Minibinder substitutions against elongation factor P-like protein

The target was elongation factor P-like protein from Gammaproteobacteria.

Target sequence: MPKASELKKGHVVEINGTLYVVQKIDVHSPSSRGAQTLYKVRFNQVPHGGKYEETFIGTDMIKQASLERRLVSYLYREDDLLTFMDQEDYSQYSLNEATITDEIDFISDGMTGILVLLVDGNPIGIELPNTVVMDVVECMPGMQSASATGRTKPAKCSNGYELQVPEYTKEGDKIKVNTETGKFISRA

Starting minibinder: SDAQRVINKLDFIRDALAKVEKLARRIARDGDTPQSRRDARMINQLLQAITEFLKLITRLIRRMMQ

Structure prediction before any mutation:
Amino acid sequence: MPKASELKKGHVVEINGTLYVVQKIDVHSPSSRGAQTLYKVRFNQVPHGGKYEETFIGTDMIKQASLERRLVSYLYREDDLLTFMDQEDYSQYSLNEATITDEIDFISDGMTGILVLLVDGNPIGIELPNTVVMDVVECMPGMQSASATGRTKPAKCSNGYELQVPEYTKEGDKIKVNTETGKFISRA
Amino acid sequence: SDAQRVINKLDFIRDALAKVEKLARRIARDGDTPQSRRDARMINQLLQAITEFLKLITRLIRRMMQ
Repeated sequence: MPKASELKKGHVVEINGTLYVVQKIDVHSPSSRGAQTLYKVRFNQVPHGGKYEETFIGTDMIKQASLERRLVSYLYREDDLLTFMDQEDYSQYSLNEATITDEIDFISDGMTGILVLLVDGNPIGIELPNTVVMDVVECMPGMQSASATGRTKPAKCSNGYELQVPEYTKEGDKIKVNTETGKFISRA
Repeated sequence: SDAQRVINKLDFIRDALAKVEKLARRIARDGDTPQSRRDARMINQLLQAITEFLKLITRLIRRMMQ
């Protein structure tokens, strides 16, 4: 179990059951004899980057974990459980819907390019590509004389995701969507 | 459509079976090695996925018949 003095940027640690990645370490060496060196560590929470900061003395023991990213494809969903397959060794990883609420809107059958996050071999979340191609299955016909700029209309994608799209978008179109914002980027 | 989803799952099964065949031939050629044991685990994973996809296909077809 590593000491706080041994932490480096990129290390993954567990504090009170929550996982963090070390982002920055500020070391303060006091001038007074006998005072202990302080390690001010800034973390981001895994998998969704909430910031956390804590100051340690060098001998504080910190539980280190191993983080691995594996390329996967989405296989299927059974109730609230989504199953993904490793593209190299075909291992399967299952994640509960509640764990991936921010990502689930952008997942469709057979989707590739997904990274599963493993901590000590256990799936804890996913990372999506920045852009995904989605199929529009429902949208209203374009409006004649719609306002010149910012003209958008609701559309529904094959996986059920709903977003605003430009007036020119038609049912059957493929569109690129930003997975961080959820917004339309372009026609695909 | 449900029919297109069935076709996609059948395509997956076909591709997965091709991978199983390659892995099985490699095991037969090389015998019992650490790599062959990894190959066997990969075969088990692919067969499990195929079985699950067959269940999903059955459900989709039953839904299409309603």

All structures and outcomes here came from computation, and none was measured in an experiment.

1. L56I was predicted to make binding stronger than in the starting design, and this mutant became the current lead. On the binder's second helix, Leu56 had rested against the target's Tyr76, and Ile56 did the same. The β-branched side chain may have fitted the aromatic ring better, although the contacts alone did not explain the gain.

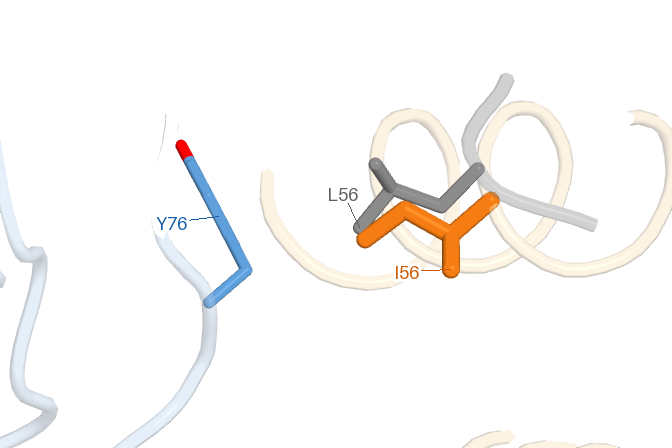
L56I beside target Tyr76, with the old side chain in gray, the new one in orange and the target residue in blue. Throughout, dashed lines are the polar contacts of just the one model drawn; the discussion ignores those that don't recur across predictions.

2. For R14E, the computed call was weakened binding relative to the current lead, so Arg14 stayed. Neither arginine nor glutamate at this first-helix position kept a steady hold on the target. Elsewhere, the binder's Gln45 lost a hydrogen bond to target Gln92, which suggested that the charge reversal acted indirectly.

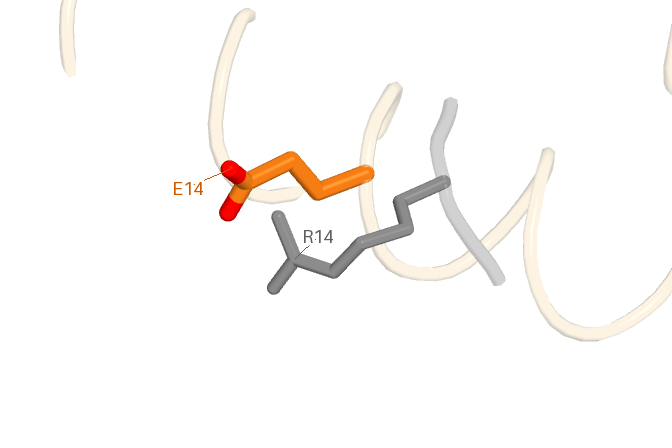
R14E on the binder, with no target residue near enough to be drawn.

3. Introduced into the binder, F12Y severely compromised the predicted affinity and was dropped. Phe12, on the first helix, had packed against target Leu75, whereas the tyrosine mutant could not be placed on the target with confidence. Tyrosine adds only a hydroxyl, so this nonpolar contact probably lacked either the room or a hydrogen-bonding partner for it.

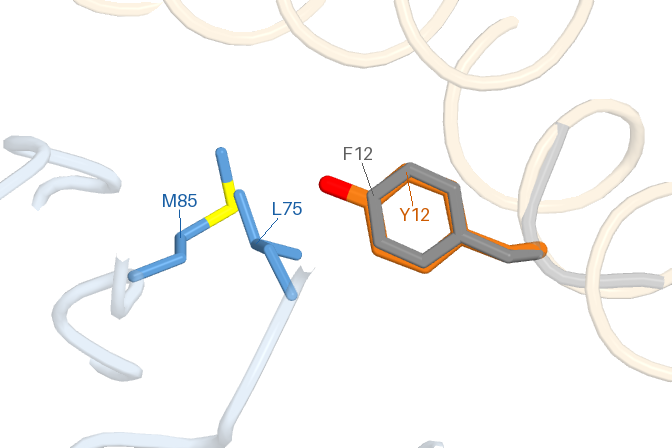
F12Y laid onto the earlier design's pose, with target Leu75 and Met85.

4. F53W+I56V was rated strongly affinity-reducing in the prediction, and the current lead stood. The binder's Phe53 had lain against target Leu75 and Tyr76, with Ile56 meeting Tyr76 one helical turn further on. The mutant had no reliable binding arrangement. Tryptophan may have been too bulky or valine too short, but neither substitution was tried alone.

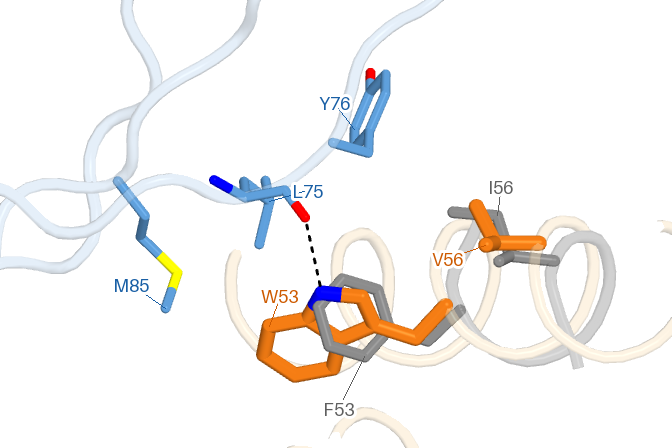
F53W+I56V with target Leu75, Tyr76 and Met85.

5. On this prediction, K19E would make binding stronger, and it joined L56I in the current lead. Lys19, on the binder's first helix, had simply leaned on target Tyr90. Glu19 preserved that packing and added a hydrogen bond to the same residue. A carboxylate is a good acceptor for a tyrosine hydroxyl, which plausibly accounted for the gain.

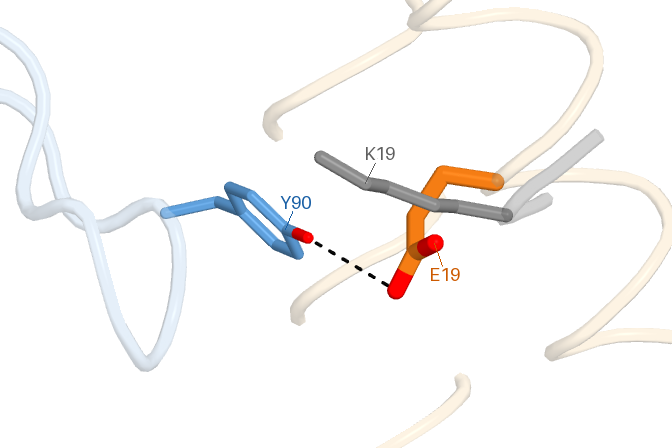
K19E beside target Tyr90.

6. For A49I+F53Y, modelled binding improved relative to the current lead, and both second-helix substitutions were carried forward. Ala49 had only grazed the target's Leu75, Met85 and Gln92, while the larger Ile49 packed against all three. Tyr53 retained the ring contacts with target Leu75 and Tyr76 and added a hydrogen bond to the Leu75 backbone. Elsewhere in the binder, Phe12 gained contact with target Met85 as Leu46 lost it, and Gln45 gave up its backbone hydrogen bond with target Gln92. Fuller packing, the new hydrogen bond or both could have been responsible.

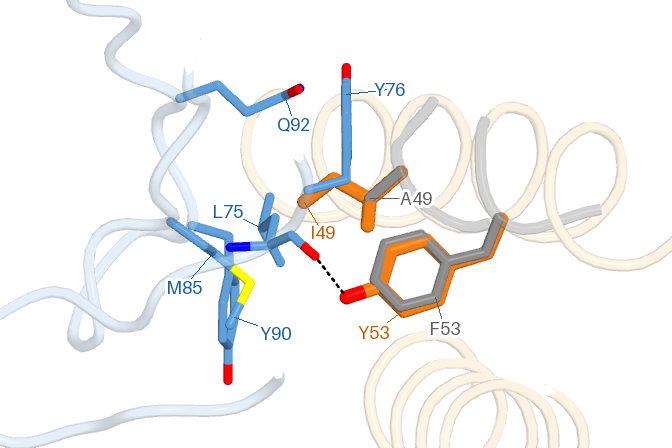
A49I+F53Y among target Leu75, Tyr76, Met85, Tyr90 and Gln92.

7. Placed in the binder, F12L gave a far lower computed affinity and was not kept. Phe12 had been touching both Leu75 and Met85 of the target, and with leucine no dependable complex emerged. Taken with F12Y, this suggested that the site needed the size and flat shape of a phenyl ring, without a polar tip.

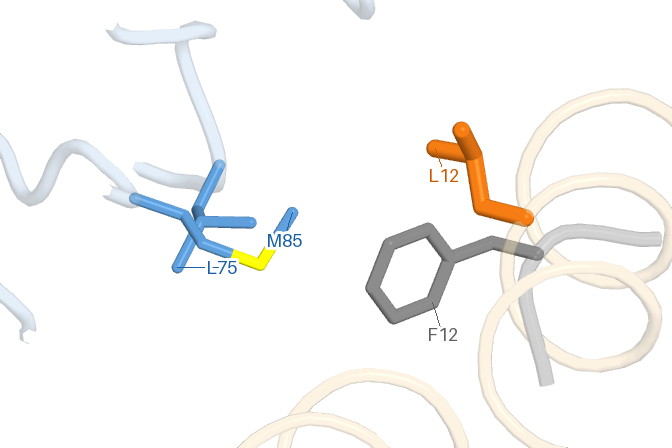
F12L with target Leu75 and Met85.

8. The prediction marked L46S as strongly affinity-reducing, so Leu46 was retained. This second-helix leucine had sat against target Tyr90, and the serine mutant's position on the target was uncertain. A small polar side chain would cover little of the ring, and serine's lower helix propensity may have added to the cost.

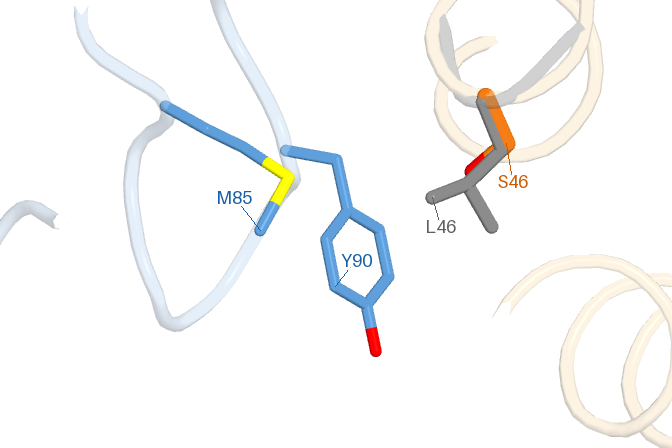
L46S laid onto the earlier design's pose, with target Met85 and Tyr90.

9. Q45N was expected to leave binding about the same, and the current lead did not change. The binder's Gln45 had contacted target Tyr90 and Ser91 and hydrogen-bonded to Gln92. The shorter Asn45 stayed against Tyr90 but bonded to the backbone of target Asp89 instead. The salt bridge from binder Lys9 to target Asp109 also disappeared. The new bond may have offset these losses, or the lost contacts may have contributed little.

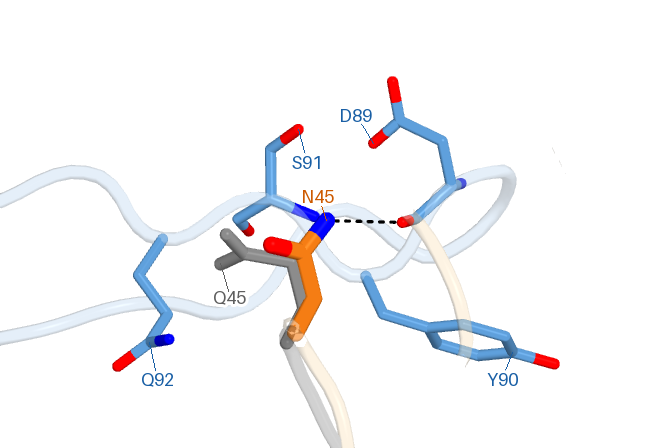
Q45N with target Asp89, Tyr90, Ser91 and Gln92.

10. For M42G, the computed call was essentially unchanged binding, and the substitution was not adopted. Met42, on the binder's second helix, had lain across target Asp89 and Tyr90, which glycine scarcely reached. Since the whole side chain could go at little cost, this contact appeared peripheral, unlike that of Leu46 one turn along the helix.

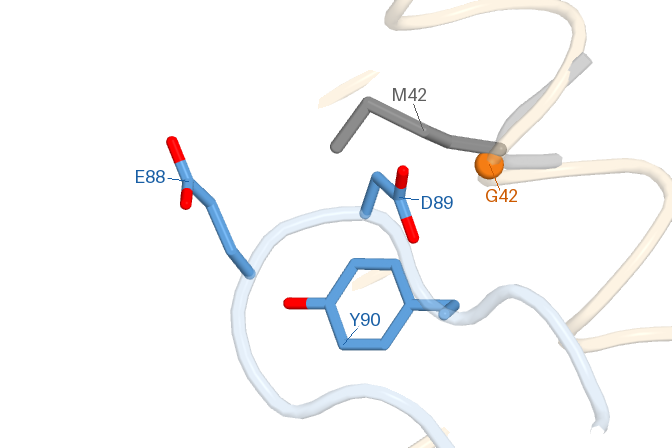
M42G near target Glu88, Asp89 and Tyr90.

11. Introduced together, E19T+L46R greatly compromised the modelled affinity and were discarded. The binder's Glu19 and Leu46 had both engaged target Tyr90. The mutant sat differently on the target, with Thr19 making no lasting contact and Arg46 just brushing target Gly110 and Thr112. Losing two partners of Tyr90 probably displaced the binder, though the share due to each substitution was unclear.

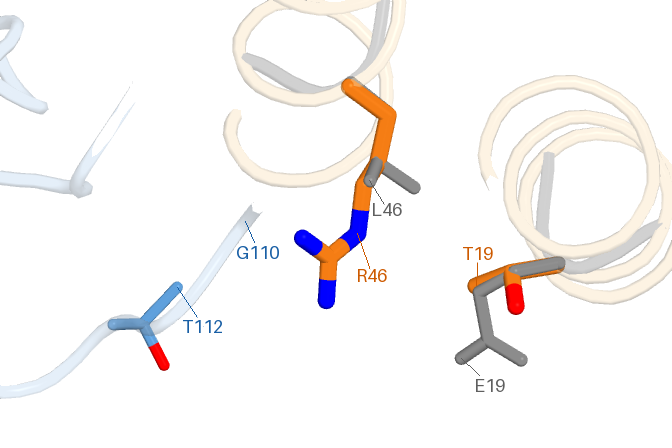
E19T+L46R with target Gly110 and Thr112, the old binder laid onto the new pose.

12. E19R was classed as strongly affinity-reducing by the computation, and Glu19 remained. The glutamate had both packed against and hydrogen-bonded to target Tyr90, while arginine found no consistent partner. Its long side chain cannot replace a carboxylate as an acceptor, a likely reason for the loss. This agreed with the earlier preference for glutamate over lysine.

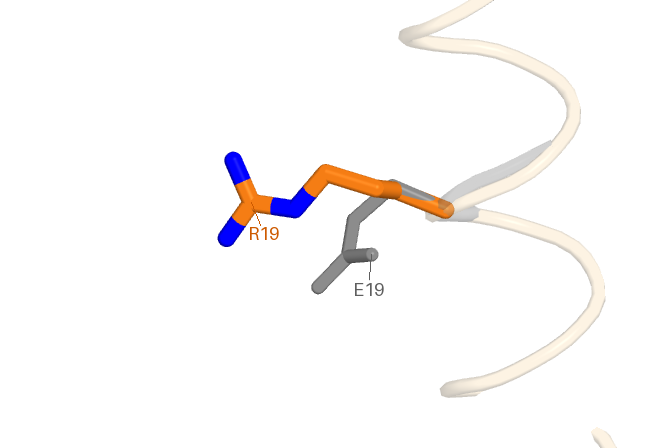
E19R with the old binder laid onto the new pose and no target residue near enough to be drawn.

13. On this prediction, I7E would make little difference to binding, so the current lead was kept. Neither residue at this first-helix position made steady contact with the target. A salt bridge appeared elsewhere, between binder Arg59 and target Glu78, but brought no evident benefit, perhaps because ion pairs open to water are often weak.

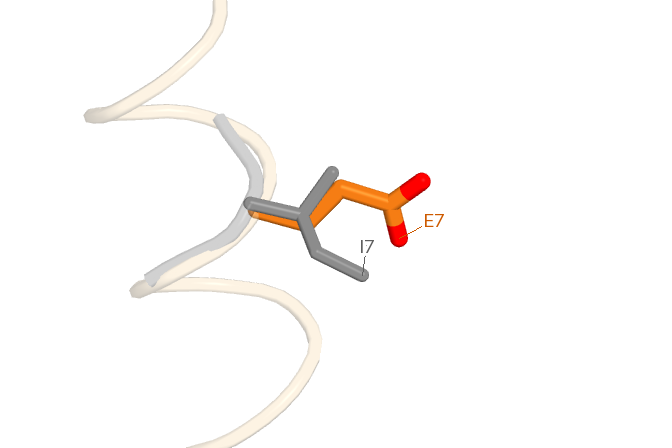
I7E on the binder, with no target residue close enough to show.

14. For R5H+E19V, predicted binding was greatly weakened relative to the current lead, and neither substitution was kept. On the binder's first helix, Arg5 had formed a salt bridge with target Asp109, and Glu19 had bonded to target Tyr90. The mutant yielded no trustworthy placement. Histidine is shorter than arginine and mostly neutral, and valine's side chain cannot hydrogen-bond, so either change could have contributed.

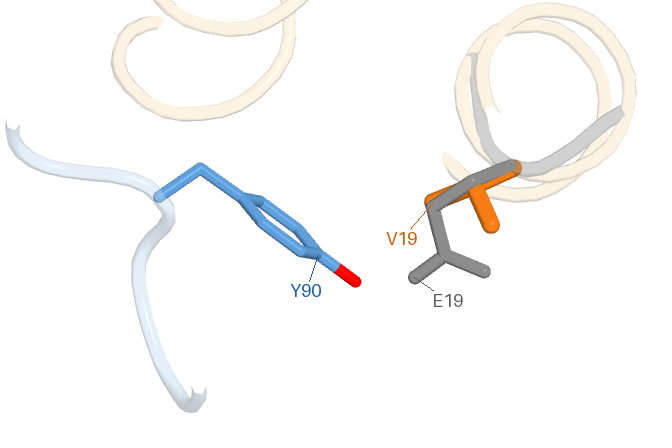
E19V laid onto the earlier design's pose, beside target Tyr90.

15. Introduced into the binder, Q45R roughly conserved the predicted affinity and did not replace the current lead. Like asparagine, Arg45 touched target Tyr90 and hydrogen-bonded to the Asp89 backbone, giving up glutamine's contacts with target Ser91 and Gln92. The binder's Gln48 also lost its hydrogen bond to Gln92. Position 45 therefore seemed to accept polar side chains of quite different lengths.

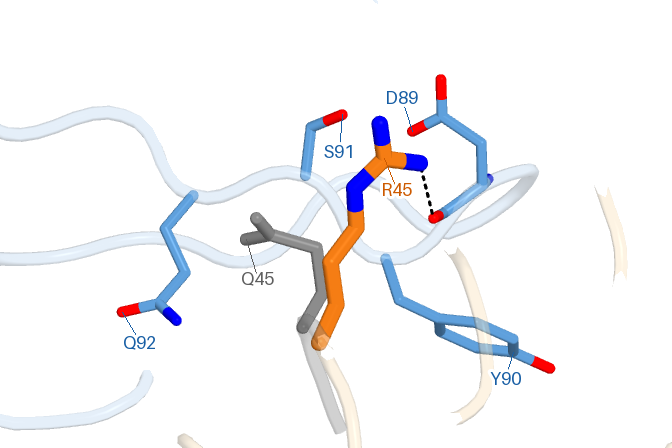
Q45R with target Asp89, Tyr90, Ser91 and Gln92.

The best design overall was mutant 6, which carried K19E+A49I+F53Y+L56I. It ranked far above the starting design in predicted binding, and its interface was modelled with confidence.

Final sequence: SDAQRVINKLDFIRDALAEVEKLARRIARDGDTPQSRRDARMINQLLQIITEYLKIITRLIRRMMQ

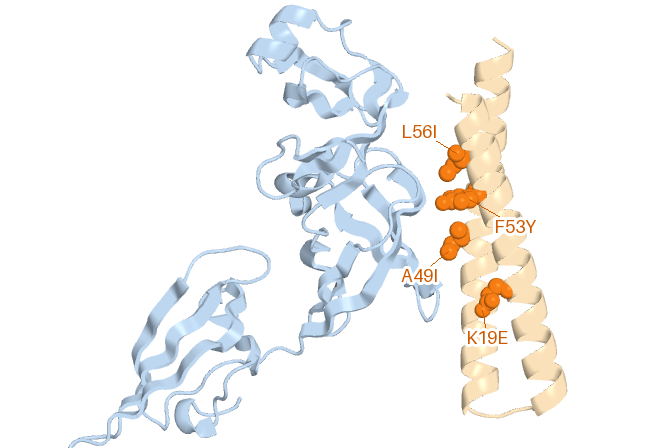
The final complex, with the target in pale blue, the binder in pale orange and the side chains that differ from the start as orange spheres.

The predictions favored a binder that covered the target's strand residues Leu75, Tyr76 and Met85 with closely fitting, largely nonpolar side chains. These were phenylalanine at binder position 12, isoleucine at 56, and Ile49 with Tyr53, a pair tested only together whose tyrosine also bonded to the target backbone. At target Tyr90, they favored a hydrogen-bonding glutamate at binder position 19 and a hydrophobic leucine at 46. The binder's Arg5 and Lys9 paired with target Asp109, though their separate value was not established. Binder positions 7, 42 and 45 tolerated the substitutions tried.

The binder changes to avoid, on these predictions, were tyrosine or leucine at 12, glutamate at 14, a positive side chain at 19 and serine at 46, along with the combinations F53W+I56V, E19T+L46R and R5H+E19V.